Engineering a nanobody against a DUF4274 protein

The target was a DUF4274 domain-containing protein from Bacillales. Its binding site combined a largely helical stretch near the amino terminus with a short segment near the other end of the chain.

Target sequence: MIYFANDDHKRNFGRLIERFPEAYSNGEYLSACYLAAYPGIYKCFTLVEQEHGPFDWFIRSLDETAADETAALTGQTWRLAELAVNLWNGRPVNLADGIDVWDEVIFQTALQAICLRRSPSLVFTAADEAVCSDEKSCSA

Starting nanobody: QVQLQESGGGLVQAGGSLRLSCAASGNTDLLYVMGWYRQAPGKEREFVAAIGYRGSTKYADSVKGRFTISRDNAKNTVYLQMNSLKPEDTAVYYCASIFSDYWGQGTQVTVSS

Residues are numbered sequentially along each chain, not by an antibody scheme, and CDR1 to CDR3 are the nanobody's variable loops. All structures and binding effects described here were computed, and none was measured. Each candidate was built on the current lead, initially the starting nanobody, and compared with it.

1. D29M replaced a CDR1 aspartate that only grazed target Arg11. With this change, the binder's predicted hold on the target loosened, and Asp29 stayed. The complex could not be modelled reliably, but losing a negative charge near the arginine may have been costly.

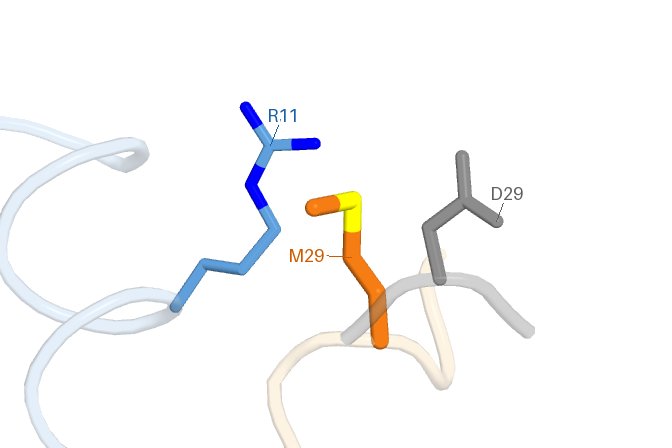
D29M beside target Arg11, with the old side chain in gray, the new one in orange and the target in blue. These views use one predicted model apiece and draw its polar contacts as dashes; the text counts only contacts that most of the models share.

2. A50F+I98V enlarged CDR2 Ala50, which brushed target Phe124, and shortened CDR3 Ile98, which rested against the same ring. The pair made for a worse predicted binder and was dropped. No dependable structure emerged, so crowding at position 50 and lost packing at 98 both remained possible causes.

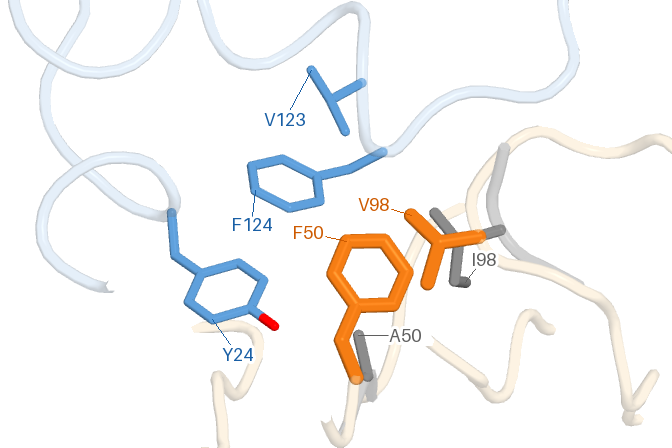
A50F+I98V with target Tyr24, Val123 and Phe124.

3. F99G removed a CDR3 ring that lay against target Phe4, Phe13, Ile17 and Val123. For F99G, the model expected binding to fall, and Phe99 was kept. The binder's placement became uncertain. Glycine probably left this hydrophobic patch uncovered and may also have loosened the loop.

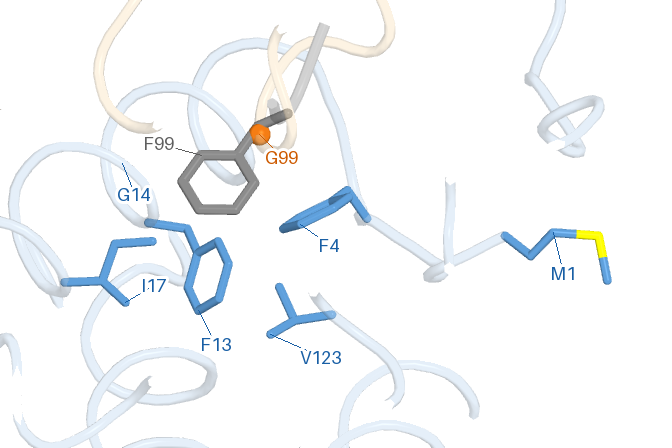
F99G with target residues including Phe4, Phe13, Ile17 and Val123.

4. Y32M+V33L altered neighbours in CDR1. Tyr32 touched target Arg11, Gly14 and Arg15 and hydrogen-bonded to the last, while Val33 scarcely reached target Gly14 and Tyr24. When the binder took on both changes, the predicted result was a large improvement in binding, and this candidate became the current lead. Met32 still met target Arg11 and Gly14, and Leu33 packed against target Tyr24 and Phe124. Binder Asp29 gained a salt bridge to Arg11, and binder Gly55 and Ser56 gained hydrogen bonds to target Glu18. Meanwhile, binder Gly52 lost its backbone bond to Tyr24, and binder Phe99 left target Val123. The longer leucine and flexible methionine may have allowed a closer fit, but neither was tested alone.

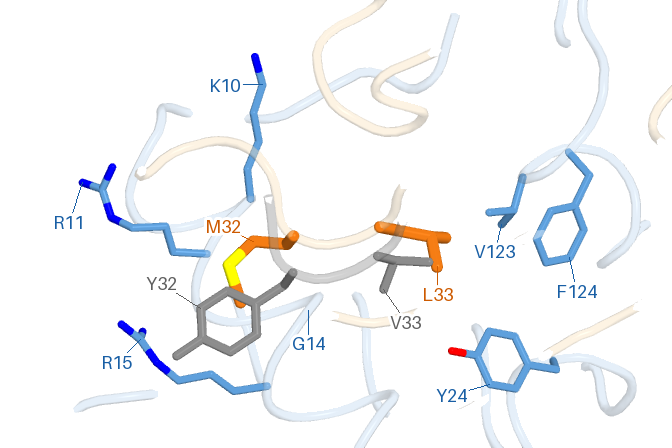
Y32M+V33L with target residues including Arg11, Gly14, Arg15, Tyr24 and Phe124.

5. R54N replaced a CDR2 arginine that leaned on target Glu18 and hydrogen-bonded to it through the backbone. Under R54N, the modelled interface became weaker, and Arg54 was retained. Asn54 kept those contacts and added a bond to the glutamate's backbone, but binder Gly55 and Ser56 lost their bonds to Glu18. That disruption, along with the loss of positive charge beside an acid, probably outweighed the gain.

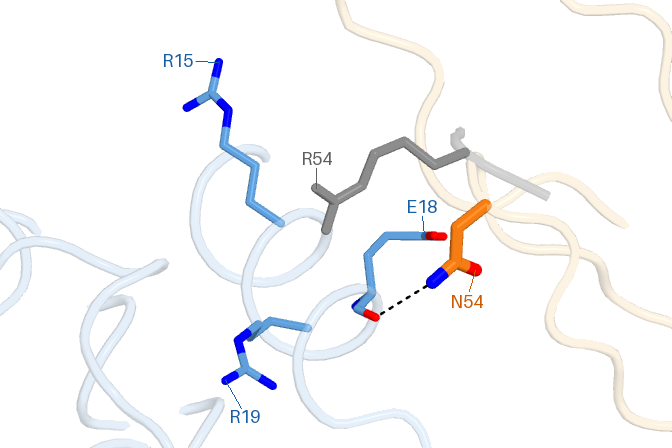
R54N with target Arg15, Glu18 and Arg19.

6. S56A removed the hydroxyl of a CDR2 serine that hydrogen-bonded to target Glu18 and Tyr24 and sat against the tyrosine. In this variant, interaction with the target was predicted to be strongly disfavoured, so the current lead stood. Ala56 still touched Tyr24, but its hydrogen bonds were gone, as was the bond from binder Gly55 to Glu18. The hydroxyl appeared to anchor this part of the loop.

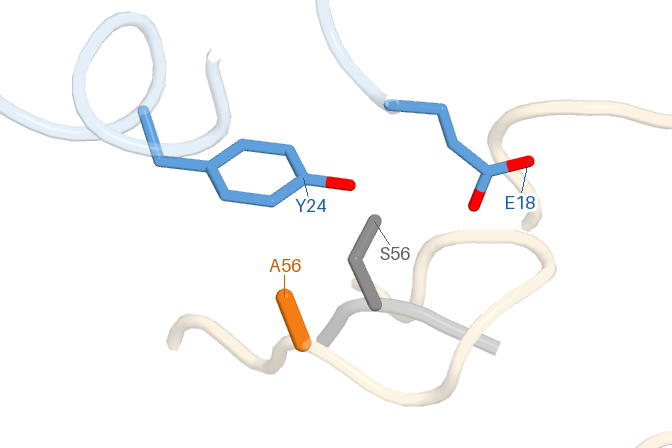
S56A with target Glu18 and Tyr24.

7. G52N added a side chain to a CDR2 glycine in marginal contact with target Glu18 and Tyr24. With G52N, the computed hold on the target loosened greatly, and the change was discarded. No reliable binding arrangement was found. The position may have lacked room for a side chain, or required a backbone shape that glycine adopts most easily.

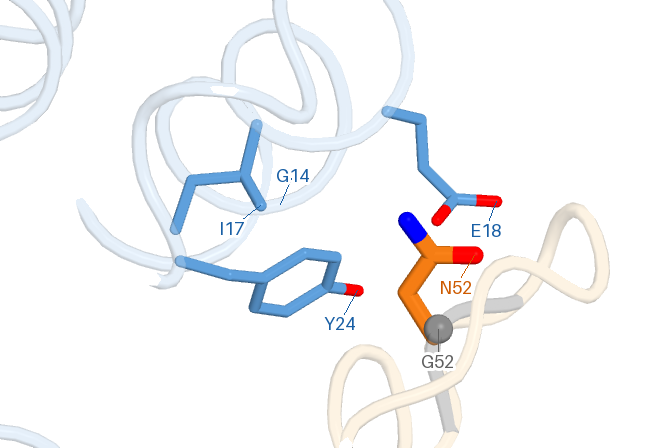
G52N laid onto the current lead's pose, with target Gly14, Ile17, Glu18 and Tyr24.

8. G52K+G55R put long, positive side chains at Gly52, close to target Glu18 and Tyr24, and at Gly55, whose backbone bonded to Glu18. The pair made for a far worse predicted binder and was not kept. The model could not place it with confidence. Bulk or loop strain probably outweighed any attraction to the glutamate, though the separate effects were unknown.

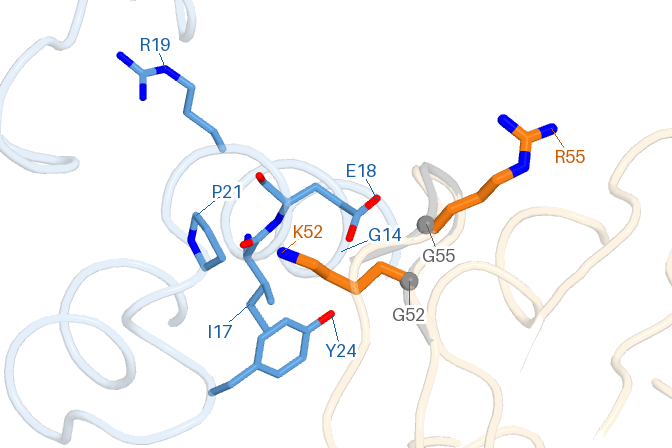
G52K+G55R laid onto the current lead's pose, with target residues including Glu18, Pro21 and Tyr24.

9. G52Y+G55S gave the same glycines, both beside target Glu18, an aromatic ring and a small polar side chain respectively. The model expected binding to fall sharply, and both glycines stayed. The bound structure was again uncertain. Every replacement of Gly52 was consistent with a need for glycine there, whereas Gly55 was never changed alone.

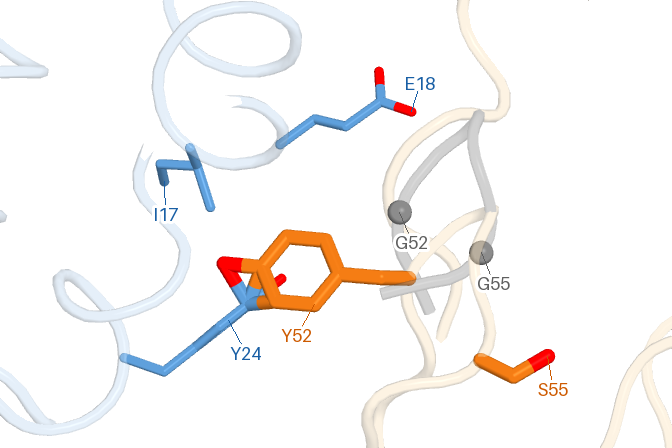
G52Y+G55S with target Ile17, Glu18 and Tyr24.

10. S56L exchanged the serine bonded to target Glu18 and Tyr24 for a larger, nonpolar residue. The predicted result was a large loss of binding, and Ser56 remained. Leu56 touched target Pro21 and Tyr24 but made no hydrogen bonds. Binder Leu33 also lost contact with Tyr24, and binder Gly55 its bond to Glu18. Together with S56A, this suggested that hydrophobic contact could not substitute for the hydroxyl.

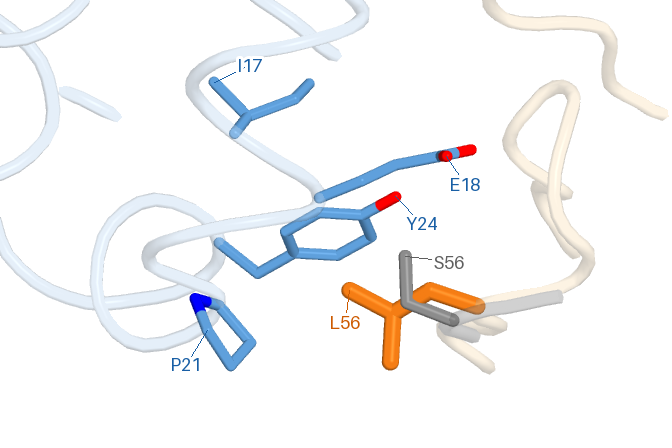
S56L with target Ile17, Glu18, Pro21 and Tyr24.

11. K58I replaced a CDR2 lysine lying against target Tyr24 and Phe124. Under K58I, the computed interface became much weaker, and Lys58 was kept. There was no trustworthy structure to inspect. Lysine's long, flexible chain and terminal charge may have suited the aromatic rings better than a short, branched side chain.

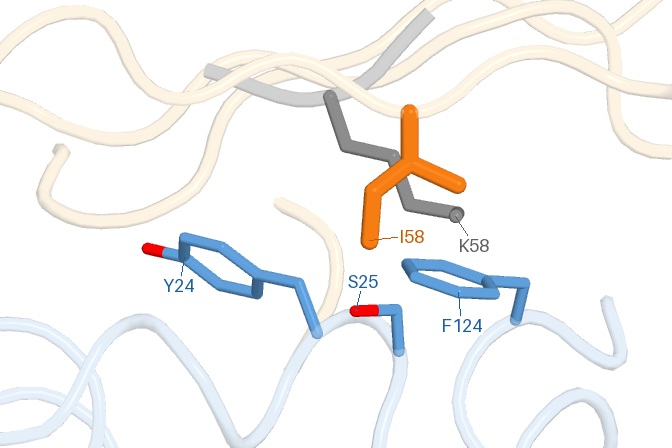
K58I with target Tyr24, Ser25 and Phe124.

12. F99L substituted leucine for the CDR3 phenylalanine, which now touched target Phe4, Lys10, Phe13 and Ile17. In this variant, predicted interaction with the target was essentially unaffected, and the current lead stood. Leu99 retained Phe4 and Phe13 as partners and, among other shifts, binder Leu33 reached Ile17. Set beside F99G, this suggested that the position needed hydrophobic bulk but not necessarily a ring.

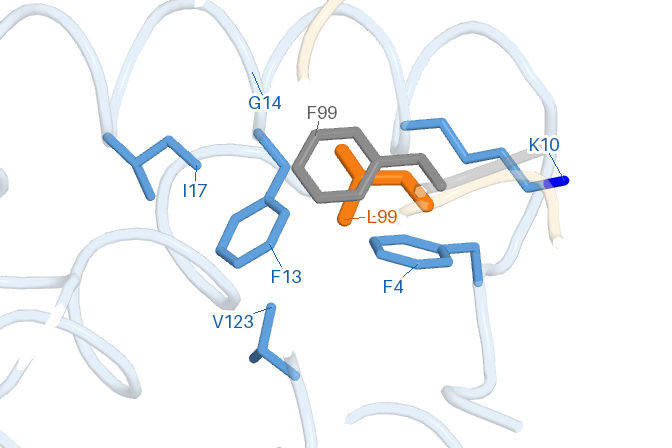
F99L with target residues including Phe4, Lys10, Phe13 and Ile17.

13. D101N neutralised a CDR3 aspartate that rested against target Met1. With D101N, the predicted hold on the target tightened, and the candidate became the current lead. Asn101 touched the same methionine, so the contacts did not explain the gain. A neutral amide may have been easier to shield from water than a carboxylate.

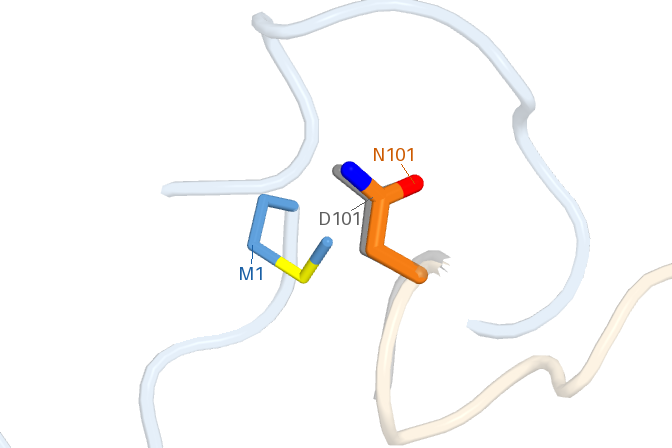
D101N with target Met1.

14. L31N put a polar residue in place of a CDR1 leucine that had no consistent contact with the target. It made for a better predicted binder and was carried into the current lead. Asn31 made no lasting contact either, but binder Tyr53 gained a backbone hydrogen bond to target Glu18, while binder Ile98 lost contact with target Phe124. The benefit was probably indirect, perhaps a shift in how the loops sat.

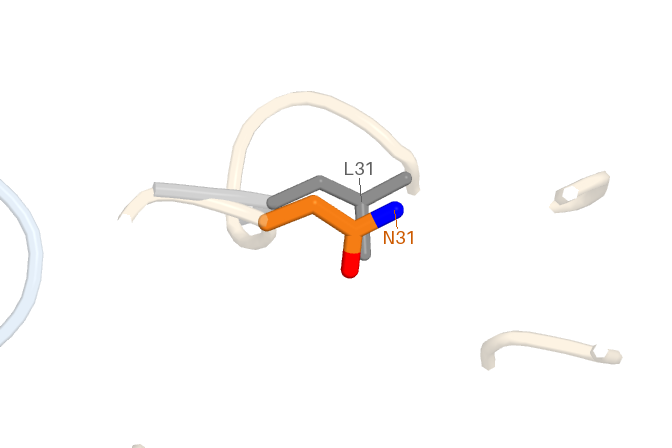
L31N, with no target residue near enough to be drawn.

15. S100N+N101Q lengthened CDR3 Ser100, which just reached target Lys10, and Asn101, which touched target Met1. For this pair, the model expected binding to hold about level, and the current lead was retained. Asn100 hydrogen-bonded to Lys10, and Gln101 stayed against Met1. The new bond may merely have replaced bonds to water, or the changes may have offset each other.

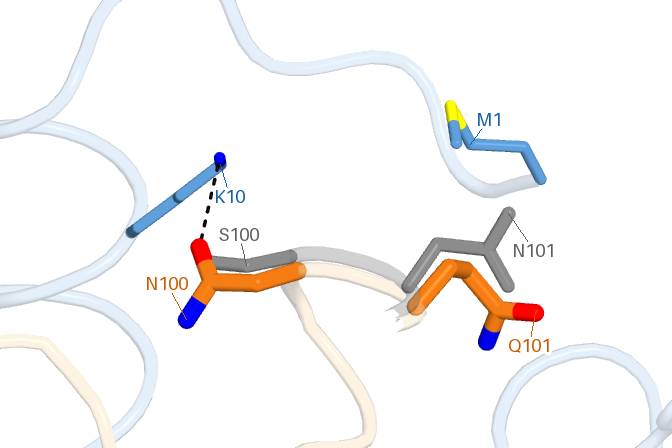
S100N+N101Q with target Met1 and Lys10.

The best design was candidate 14, which carried L31N+Y32M+V33L+D101N. It was predicted to bind far better than the starting nanobody, and its interface was modelled with confidence.

Final sequence: QVQLQESGGGLVQAGGSLRLSCAASGNTDLNMLMGWYRQAPGKEREFVAAIGYRGSTKYADSVKGRFTISRDNAKNTVYLQMNSLKPEDTAVYYCASIFSNYWGQGTQVTVSS

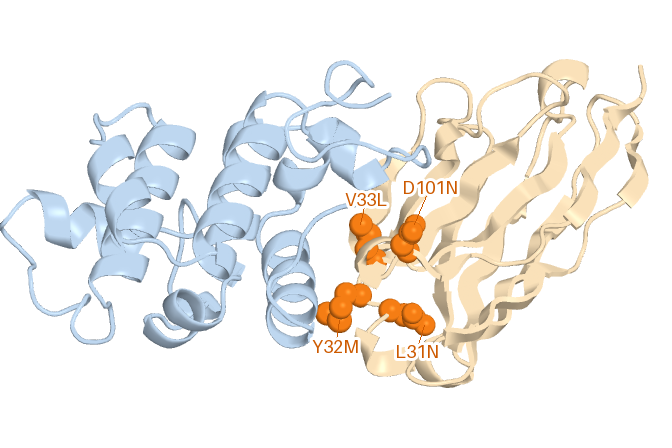
The whole final complex, with the target in pale blue, the binder in pale orange and the side chains changed from the start as orange spheres.

Overall, the predictions favoured a binder that surrounded target Glu18 with hydrogen bonds and covered the nearby aromatic residues. In CDR2, this meant glycine at 52, arginine at 54 and a small hydroxyl side chain at 56, with the backbone of residues 53 to 56 bonding to Glu18. Binder Leu33 and Lys58 packed against target Tyr24, and binder Met32 and Asp29 met target Arg11, although Met32 and Leu33 were supported only as a pair. In CDR3, the predictions favoured a sizeable hydrophobic residue at 99, against target Phe4 and Phe13, and a neutral amide at 101. Asparagine was also preferred to leucine at binder position 31. Framework residues Tyr37, Arg45, Phe47 and Trp103 together covered target Phe124 and Ala126 but were never varied.

The changes to avoid, by the same predictions, were side chains at binder position 52, nonpolar residues at 56, glycine at 99, the pair A50F+I98V, and the uncharged replacements tried for Asp29, Arg54 and Lys58.